The target is acyl-CoA thioesterase.

Target sequence: MPGLQHEVNFRFLAQPTDVNFGGKVHGGMAMKWIDQAGYACAVAWSGAYCVTASVSGIQFVAPILIGDLVTVRARLIHTGRSSMHMAVDVLARDLRKGEHRLATSCVMVFVALDSPDGKPTPVPTWEPRNDAERQLQAQAKRLMDLSKEMEQLIDAGHVSDA

Starting binder sequence: MKNFFDAFFNGDFENKIFKVKISTEDGTTTRTVNYSEVFEMIDDIEDKGYIIVLLIGDEDSLELKILDPDGRPMKITFELIKEKQ

The two are predicted to dock like this:
């Protein structure tokens, strides 16, 4: 049902096939997991086919190692007319030590389409329901504003062919 | 689907070749890479502590706007090399 589910969590063990030469999960594999979780959340909220429009503020904070319990959590934090903004986190926990750590974080934007090759279609409006969700939304909006400023600095500082 | 970002990270392009354009304050370089080399480049970004400020996809390209730890700007564009003339 559209407008009912605004969070998804994936949990699995990091496998030997996910890692690079040094035994750490590839950054690209973490990005794949983030995209899959964000997509699942966007489809669950909209009830529509979705495409990834952008990923902002990707930070690789800590490595993910073979055998870690990985949690990929996607949470809806803002809706436009046809767009959905997700806070997506990758958490890793060494099962022997019992502690977990933030490995990767970002904000993703998905757009709902009326068919796989169709046009943008409206999504249910999401509103925060408690102080924790309001805080998350406020933090995500601030991050998005900072990312836009950094994007403008990158565009202004780009001197490729002079 | 037509979204390059989704197709790329789902492995639909495993056998494809990409034109990579790296633009910095000092100029632009271009080279050809395969799918696994793109993952190696992302690993390098991770290892160097760079921030991916924006990652955005088009029909046949993916663009990363990046800041290094010193705040220096960089853009990396991956463009699918098309088969036709």
């Amino acid at each position: 049902m559209p407008g009912l589910q605004h969070e998804v969590n994936f949990r699995f063990l990091a496998q030997p096939t996910d890692v690079n030469f040094g035994g750490k999960v590839h950054g690209g594999m973490a990005m794949k997991w983030i995209d899959q979780a964000g997509y699942a959340c966007a489809v669950a909220w909209s009830g529509a086919y979705c495409v990834t429009a952008s990923v902002s503020g990707i930070q690789f904070v800590a490595p993910i190692l073979i055998g870690d319990l990985v949690t990929v959590r996607a949470r809806l934090i803002h809706t436009g007319r046809s767009s959905m903004h997700m806070a997506v986190d990758v958490l890793a926990r060494d099962l022997r030590k019992g502690e977990h750590r933030l490995a990767t974080s970002c904000v993703m934007v998905f757009v709902a389409l009326d068919s796989p090759d169709g046009k943008p279609t409206p999504v249910p409006t999401w509103e925060p329901r408690n102080d924790a969700e309001r805080q998350l939304q406020a933090q995500a909006k601030r991050l998005m504003d900072l990312s836009k400023e950094m994007e403008q600095l990158i565009d202004a500082g780009h001197v490729s062919d002079a | 689907m037509k979204n390059f970002f989704d197709a790329f990270f789902n492995g639909d392009f495993e056998n494809k070749i990409f034109k990579v354009k790296i633009s910095t304050e000092d100029g632009t370089t271009t080279r050809t890479v395969n799918y696994s080399e793109v993952f190696e480049m992302i690993d390098d970004i991770e290892d160097k502590g760079y921030i991916i400020v924006l990652l955005i996809g088009d029909e046949d390209s993916l663009e990363l706007k990046i800041l290094d730890p010193d705040g220096r700007p960089m853009k990396i564009t991956f463009e699918l090399i098309k088969e036709k003339q």

All structures and changes in binding described here come from computation, not from measurement.

The first variant carries E46M in helix 2 of the binder, where Glu46 hydrogen-bonds to the backbone of target Gly27 and rests against target Phe60. Predicted binding is essentially unchanged, and the starting design remains the parent sequence. Met46 lies against both target residues without the hydrogen bond, while binder Ile42 loses touch with target Gly28. Nonpolar contact may compensate for the missing polar one.

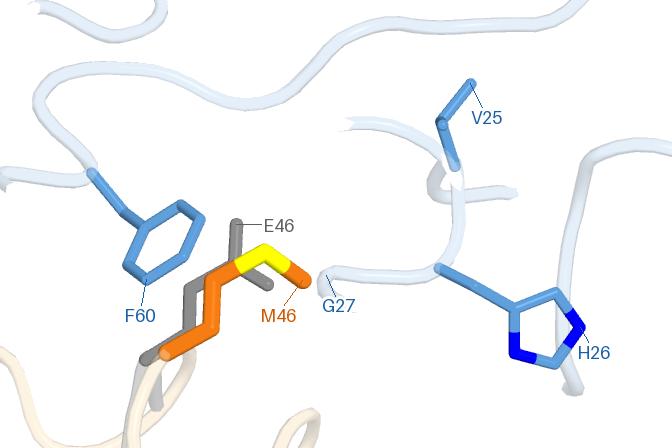
E46M beside target Val25, His26, Gly27 and Phe60, with the old side chain in gray, the new one in orange and target residues in blue. The close-ups each come from a single predicted structure, whose polar contacts are dashed; a bond that most other predictions lack is treated as absent in the text.

M1V and F9W are tested together. The binder's terminal Met1 only grazes target Pro116, whereas Phe9, in helix 1, sits against target Met31 and Lys32. The pair makes no appreciable difference in silico and is not kept. Val1 brushes target Val51, and Trp9 extends the old ring's contacts to target Gly28. Binder Asn10 gains a hydrogen bond to target Gln36, but binder Ile42 leaves target Met31. There appears to be room for a larger aromatic ring here, with no net benefit.

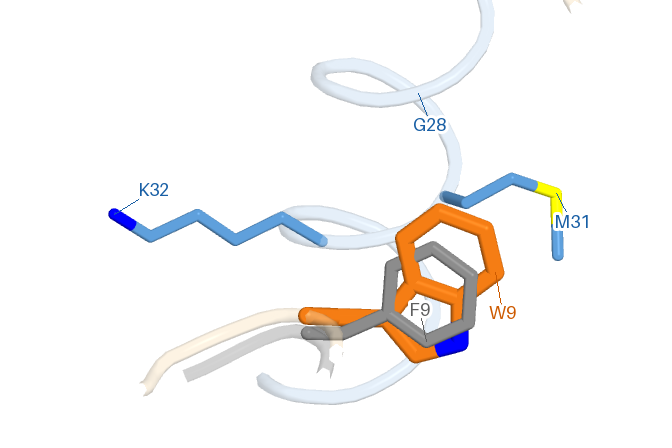
F9W with target Gly28, Met31 and Lys32.

F4R changes the loop just before the binder's helix 1, where Phe4 has no lasting contact with the target. The result is a large predicted gain, and this variant becomes the parent sequence. Arg4 lies against target Tyr39, and its neighbors rearrange: binder Phe5 gains contact with target Met31 and a backbone hydrogen bond to target Asp35, and binder Asp6 meets target Lys32. Binder Asn3 and Asp6 give up their hydrogen bonds to target Thr52. Arginine's flat, positively charged tip suits an aromatic partner, and it may also ease the close approach of binder Asp6 to the like-charged target Asp35.

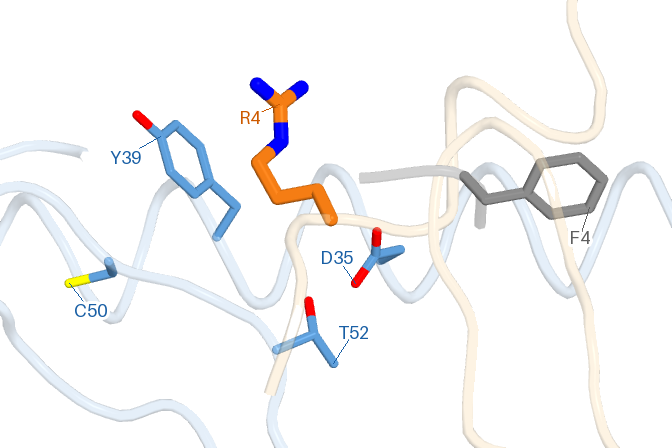
F4R near target Asp35, Tyr39, Cys50 and Thr52, with the old binder superimposed on the new pose.

In the binder's helix 2, F39Q replaces a ring that covers target His26, Gly28 and Met29. This variant is predicted to bind much worse, so Phe39 stays. Gln39 finds no stable partner, and the disturbance reaches the start of the binder, where Arg4 loses target Tyr39 and Phe5 loses its hydrogen bond to target Asp35. Glycine leaves the target's helix backbone exposed, and a broad hydrophobic ring probably covers that surface better than a flexible amide can.

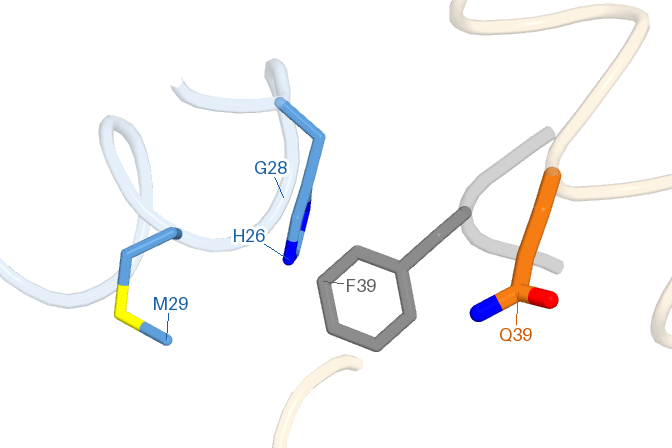
F39Q with target His26, Gly28 and Met29.

R4E reverses the charge of the binder residue that leans on target Tyr39. Predicted binding is far weaker, and Arg4 is retained. Glu4 makes no persistent contact, and binder Asp6 and Phe9 both lose target Lys32, although binder Asn10 now rests against it. A carboxylate is a poor partner for an aromatic face and adds negative charge near target Asp35. Since neutral phenylalanine also fares worse here, arginine seems to contribute something beyond avoiding repulsion.

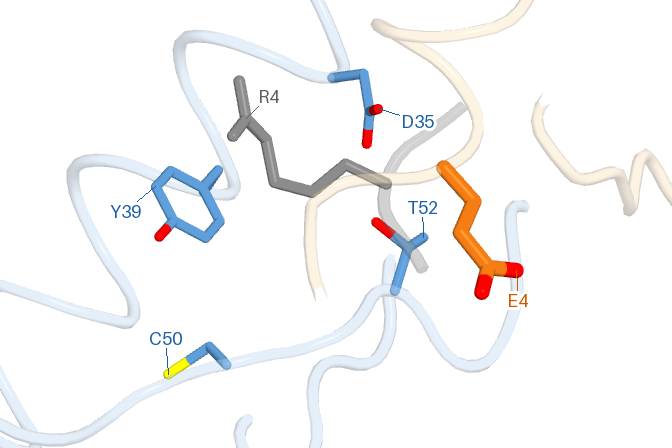
R4E near target Asp35, Tyr39, Cys50 and Thr52.

The next variant combines K21Y and I42Y. Lys21, in the binder's strand 1, has only a glancing contact with target Asp161, while Ile42, in helix 2, fits against target Gly27, Gly28 and Met31. The variant underperforms badly in silico and is dropped. It cannot be placed reliably on the target, so its contacts are unknown. Tyrosine may be too bulky for the close approach to the glycines, but an effect of K21Y cannot be excluded.

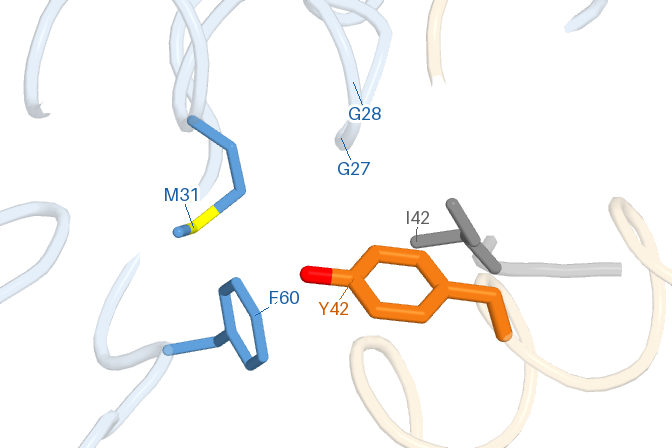
I42Y with target Gly27, Gly28, Met31 and Phe60.

F9Y adds a hydroxyl to the binder ring that, in the current parent sequence, touches target Gly28, Met31 and Lys32. It comes with I66M in strand 4, where Ile66 just reaches target Ile154. The modelled interface deteriorates sharply, and neither substitution is kept. Met66 remains peripheral, and Tyr9 loses target Lys32. Nearby, binder Phe5 loses target Met108 and its hydrogen bond to target Asp35. The hydroxyl may unsettle helix 1, although Met66 could also alter the binder's own packing.

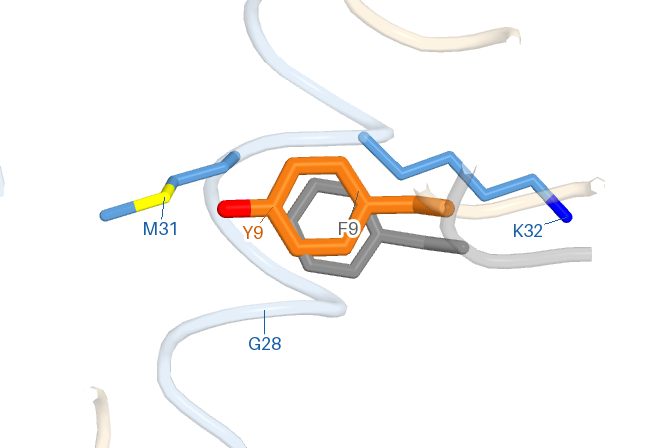
F9Y with target Gly28, Met31 and Lys32.

I56L and K65T alter the binder's sheet. Ile56, in strand 3, skims target Ala53. Lys65, in strand 4, lies along target Glu151 and Ile154 and forms salt bridges with target Glu151 and Asp155. Predicted binding holds about level, and the parent sequence stands. Leu56 meets target Ser54, while Thr65 keeps only target Ile154. Binder Lys75 switches its salt bridge from target Asp161 to Asp155. The Lys65 salt bridges thus look replaceable, perhaps because another lysine can step in or because Leu56 offsets their loss.

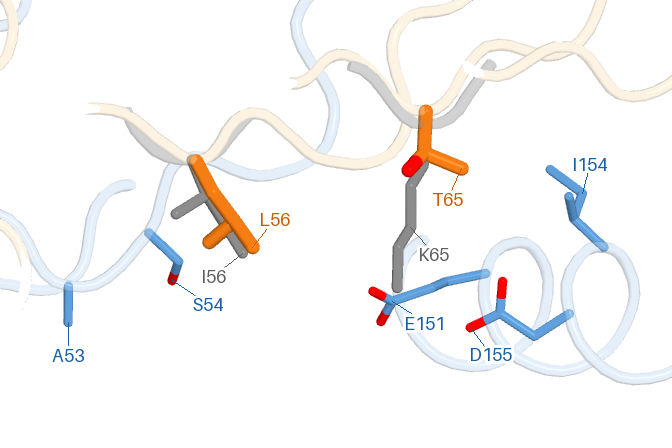
K65T and I56L with target Ala53, Ser54, Glu151, Ile154 and Asp155.

D43Q lengthens and neutralizes a side chain in the binder's helix 2. Asp43 sits against target His26 and hydrogen-bonds both to it and to the backbone of target Gly27. A large predicted loss follows, and Asp43 is retained. No trustworthy binding arrangement emerges for the variant. Target Gly27 begins a helix, where free backbone NH groups and the helix dipole favor a short, negatively charged partner. Glutamine can form hydrogen bonds, but probably has the wrong reach and lacks the charge for this site.

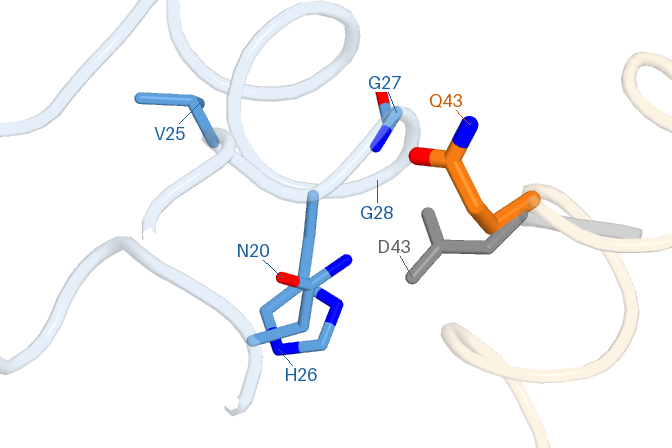
D43Q near target Asn20, Val25, His26, Gly27 and Gly28, with the variant superimposed on the earlier design's pose.

L55F enlarges a residue in the binder's strand 3. Leu55 pairs its backbone with target Val55 and nestles among target Met31, Val55 and Ile58. The variant is predicted to bind far worse and is set aside. Phe55 keeps all these partners, and binder Leu54 gains target Ser54, so the local contacts do not explain the result. Elsewhere, binder Phe5 loses target Met108, Asp6 loses its packing against target Asp35, and Lys75 loses its salt bridge to target Asp161. The rigid ring may push the surrounding interface out of position.

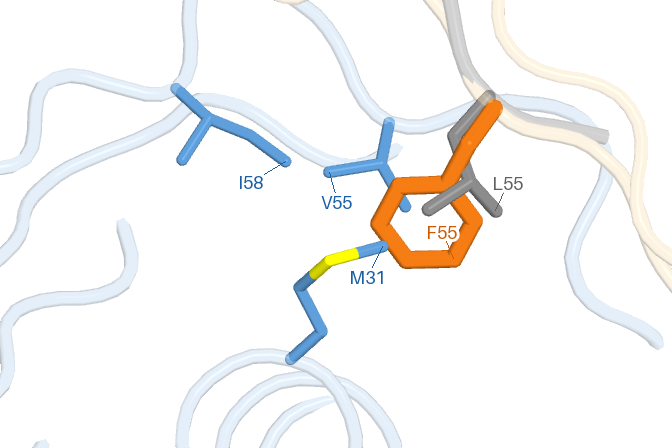
L55F with target Met31, Val55 and Ile58.

N10K is paired with D43F. Binder Asn10, in the loop after helix 1, hydrogen-bonds to target Lys32, and binder Asp43 holds target His26 and Gly27. Predicted binding is much weaker, leaving the parent sequence in place. The position of this variant on the target is too uncertain to assign contacts. Phenylalanine cannot supply the aspartate's hydrogen bonds, which fits the result for D43Q, but Lys10 could also be repelled by target Lys32.

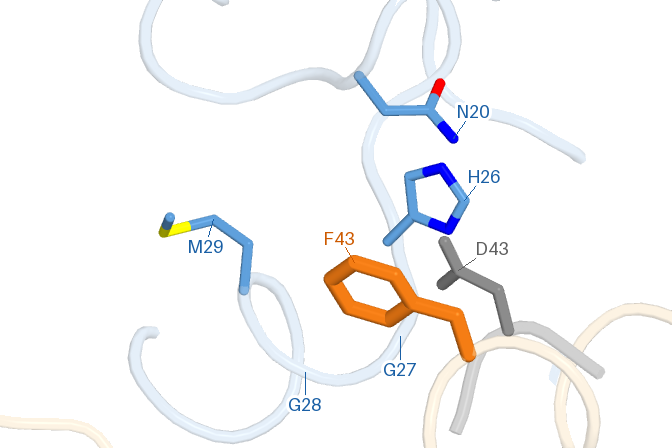
D43F with target Asn20, His26, Gly27, Gly28 and Met29.

R4L and F9H act on either end of the binder's helix 1, replacing the arginine on target Tyr39 and the ring on target Gly28, Met31 and Lys32. Together they bring a large predicted loss and are discarded. Neither new side chain settles against the target, and binder Phe5 loses target Thr52, Met108 and its hydrogen bond to target Asp35. Leucine lacks arginine's reach and charge, and histidine is smaller and more polar than phenylalanine, so either could loosen the helix.

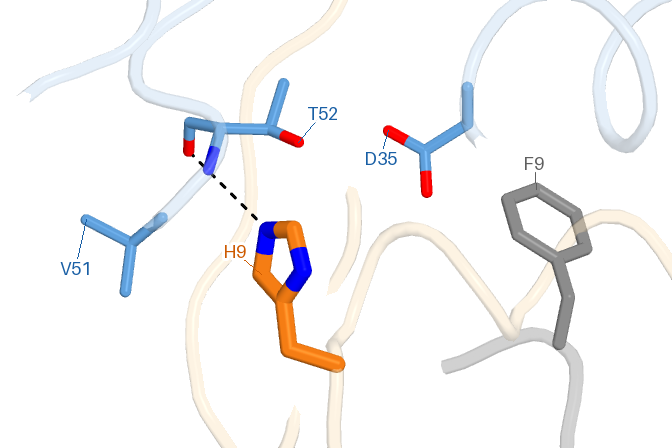
F9H, with target Asp35, Val51 and Thr52 drawn and the old binder superimposed on the new pose.

Y35G and V53A both shorten binder side chains. Tyr35, in helix 2, has no regular contact with the target. Val53, in strand 3, pairs its backbone with target Gly57 and touches target Ser147, Met150, Glu151 and Ile154. This variant outperforms the parent sequence in silico and takes its place. Gly35 also stays clear of the target, while Ala53 keeps the backbone pairing and the contact with target Met150. Binder Ile51 now reaches target Met150 too, and binder Glu46 forms a salt bridge with target Lys24. A smaller residue at position 53 may let the sheet sit more comfortably against the target's helix, but the gain cannot be assigned to either substitution alone.

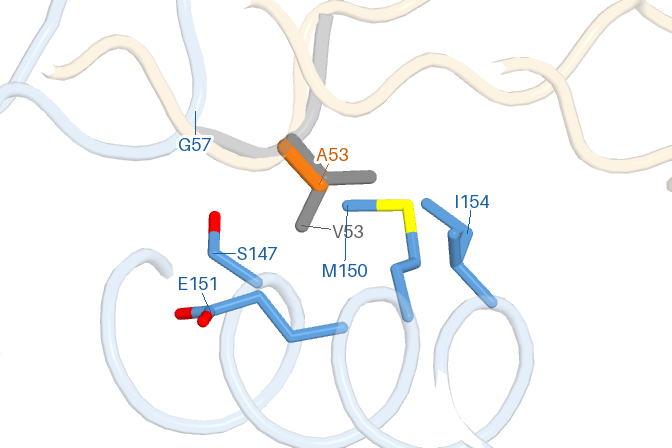
V53A with target Gly57, Ser147, Met150, Glu151 and Ile154.

Another variant joins N10H with I52L. Binder Asn10 hydrogen-bonds to target Lys32. Binder Ile52, in strand 3, forms backbone hydrogen bonds with target Gly57 and Ile58 and rests its side chain on target Ile58 and Phe60. The modelled interface deteriorates greatly, and both original residues stay. His10 only brushes target Lys32 and Gln36. Leu52 still touches target Ile58 but loses Phe60 and the backbone pairing, and binder Ala53 also comes unpaired from target Gly57. Isoleucine's β-branch favors an extended strand, so leucine may fray this shared sheet, with His10 possibly adding to the loss.

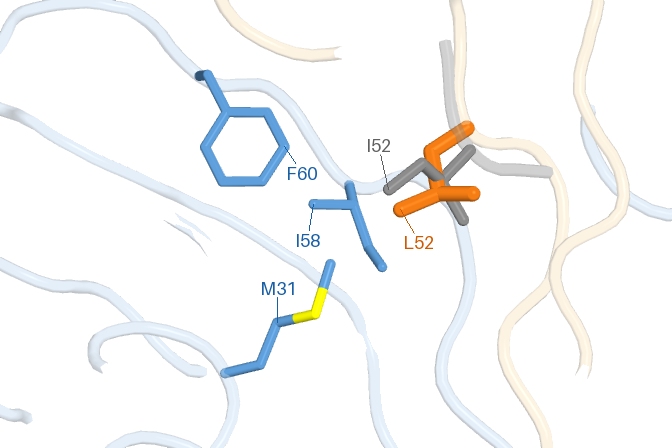
I52L with target Met31, Ile58 and Phe60.

D6N and F9Y both fall in the binder's helix 1. Asp6 lies against target Lys32, Asp35 and Gln36, with a backbone hydrogen bond to Asp35 despite their like charges. Phe9 covers target Gly28, Met31 and Lys32. The combination is predicted to bind much worse and is not adopted. Asn6 keeps only the hydrogen bond, and Tyr9 only target Gly28. As in the earlier Tyr9 variant, binder Phe5 loses target Met108 and its hydrogen bond to target Asp35. This recurrence casts suspicion on tyrosine, though neither variant isolates it, and any relief of repulsion by Asn6 is evidently insufficient.

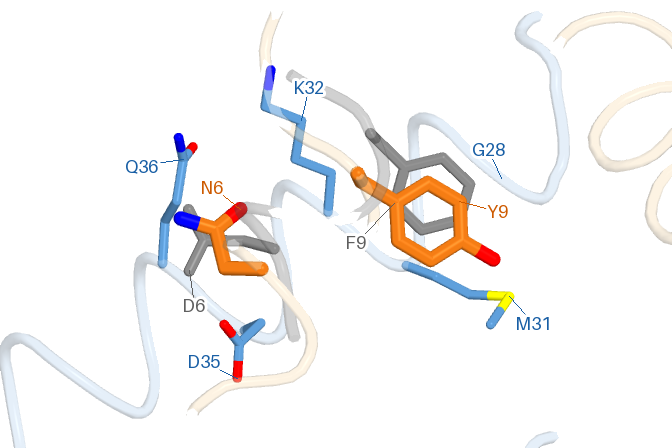
D6N and F9Y with target Gly28, Met31, Lys32, Asp35 and Gln36.

The best design overall carries F4R, Y35G and V53A. It is predicted to bind far better than the starting design, and its interface is modelled with confidence.

Final binder sequence: MKNRFDAFFNGDFENKIFKVKISTEDGTTTRTVNGSEVFEMIDDIEDKGYIIALLIGDEDSLELKILDPDGRPMKITFELIKEKQ

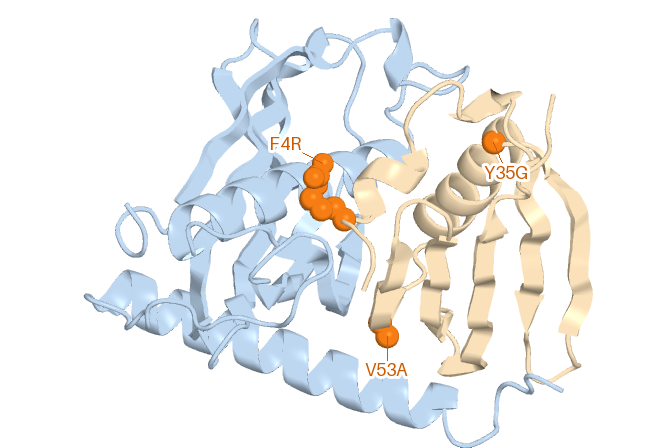
The final complex, with the target in pale blue, the binder in pale orange and the side chains that differ from the start as orange spheres.

Against this target, the predictions favor a binder that covers the helix beginning at target Gly27 and pairs with the strand from target Val55 to Ile58. Along the helix, they favor arginine at binder position 4 against target Tyr39, and hydrophobic rings at positions 5, 9 and 39. At the helix's start, they favor a compact Ile42 and a short, acidic Asp43 that hydrogen-bonds to target His26 and Gly27. Along the strand, they favor β-branched Ile52 and aliphatic Leu55, with a small Ala53 facing target Met150, although alanine is tested only alongside Gly35. Binder positions 46 and 65 appear more tolerant.

The predictions disfavor an acid at binder position 4, glutamine at 39, replacement of Asp43 and an aromatic ring at 55. On the less direct evidence of paired substitutions, they also argue against tyrosine or histidine at 9, tyrosine at 42 and leucine at 52.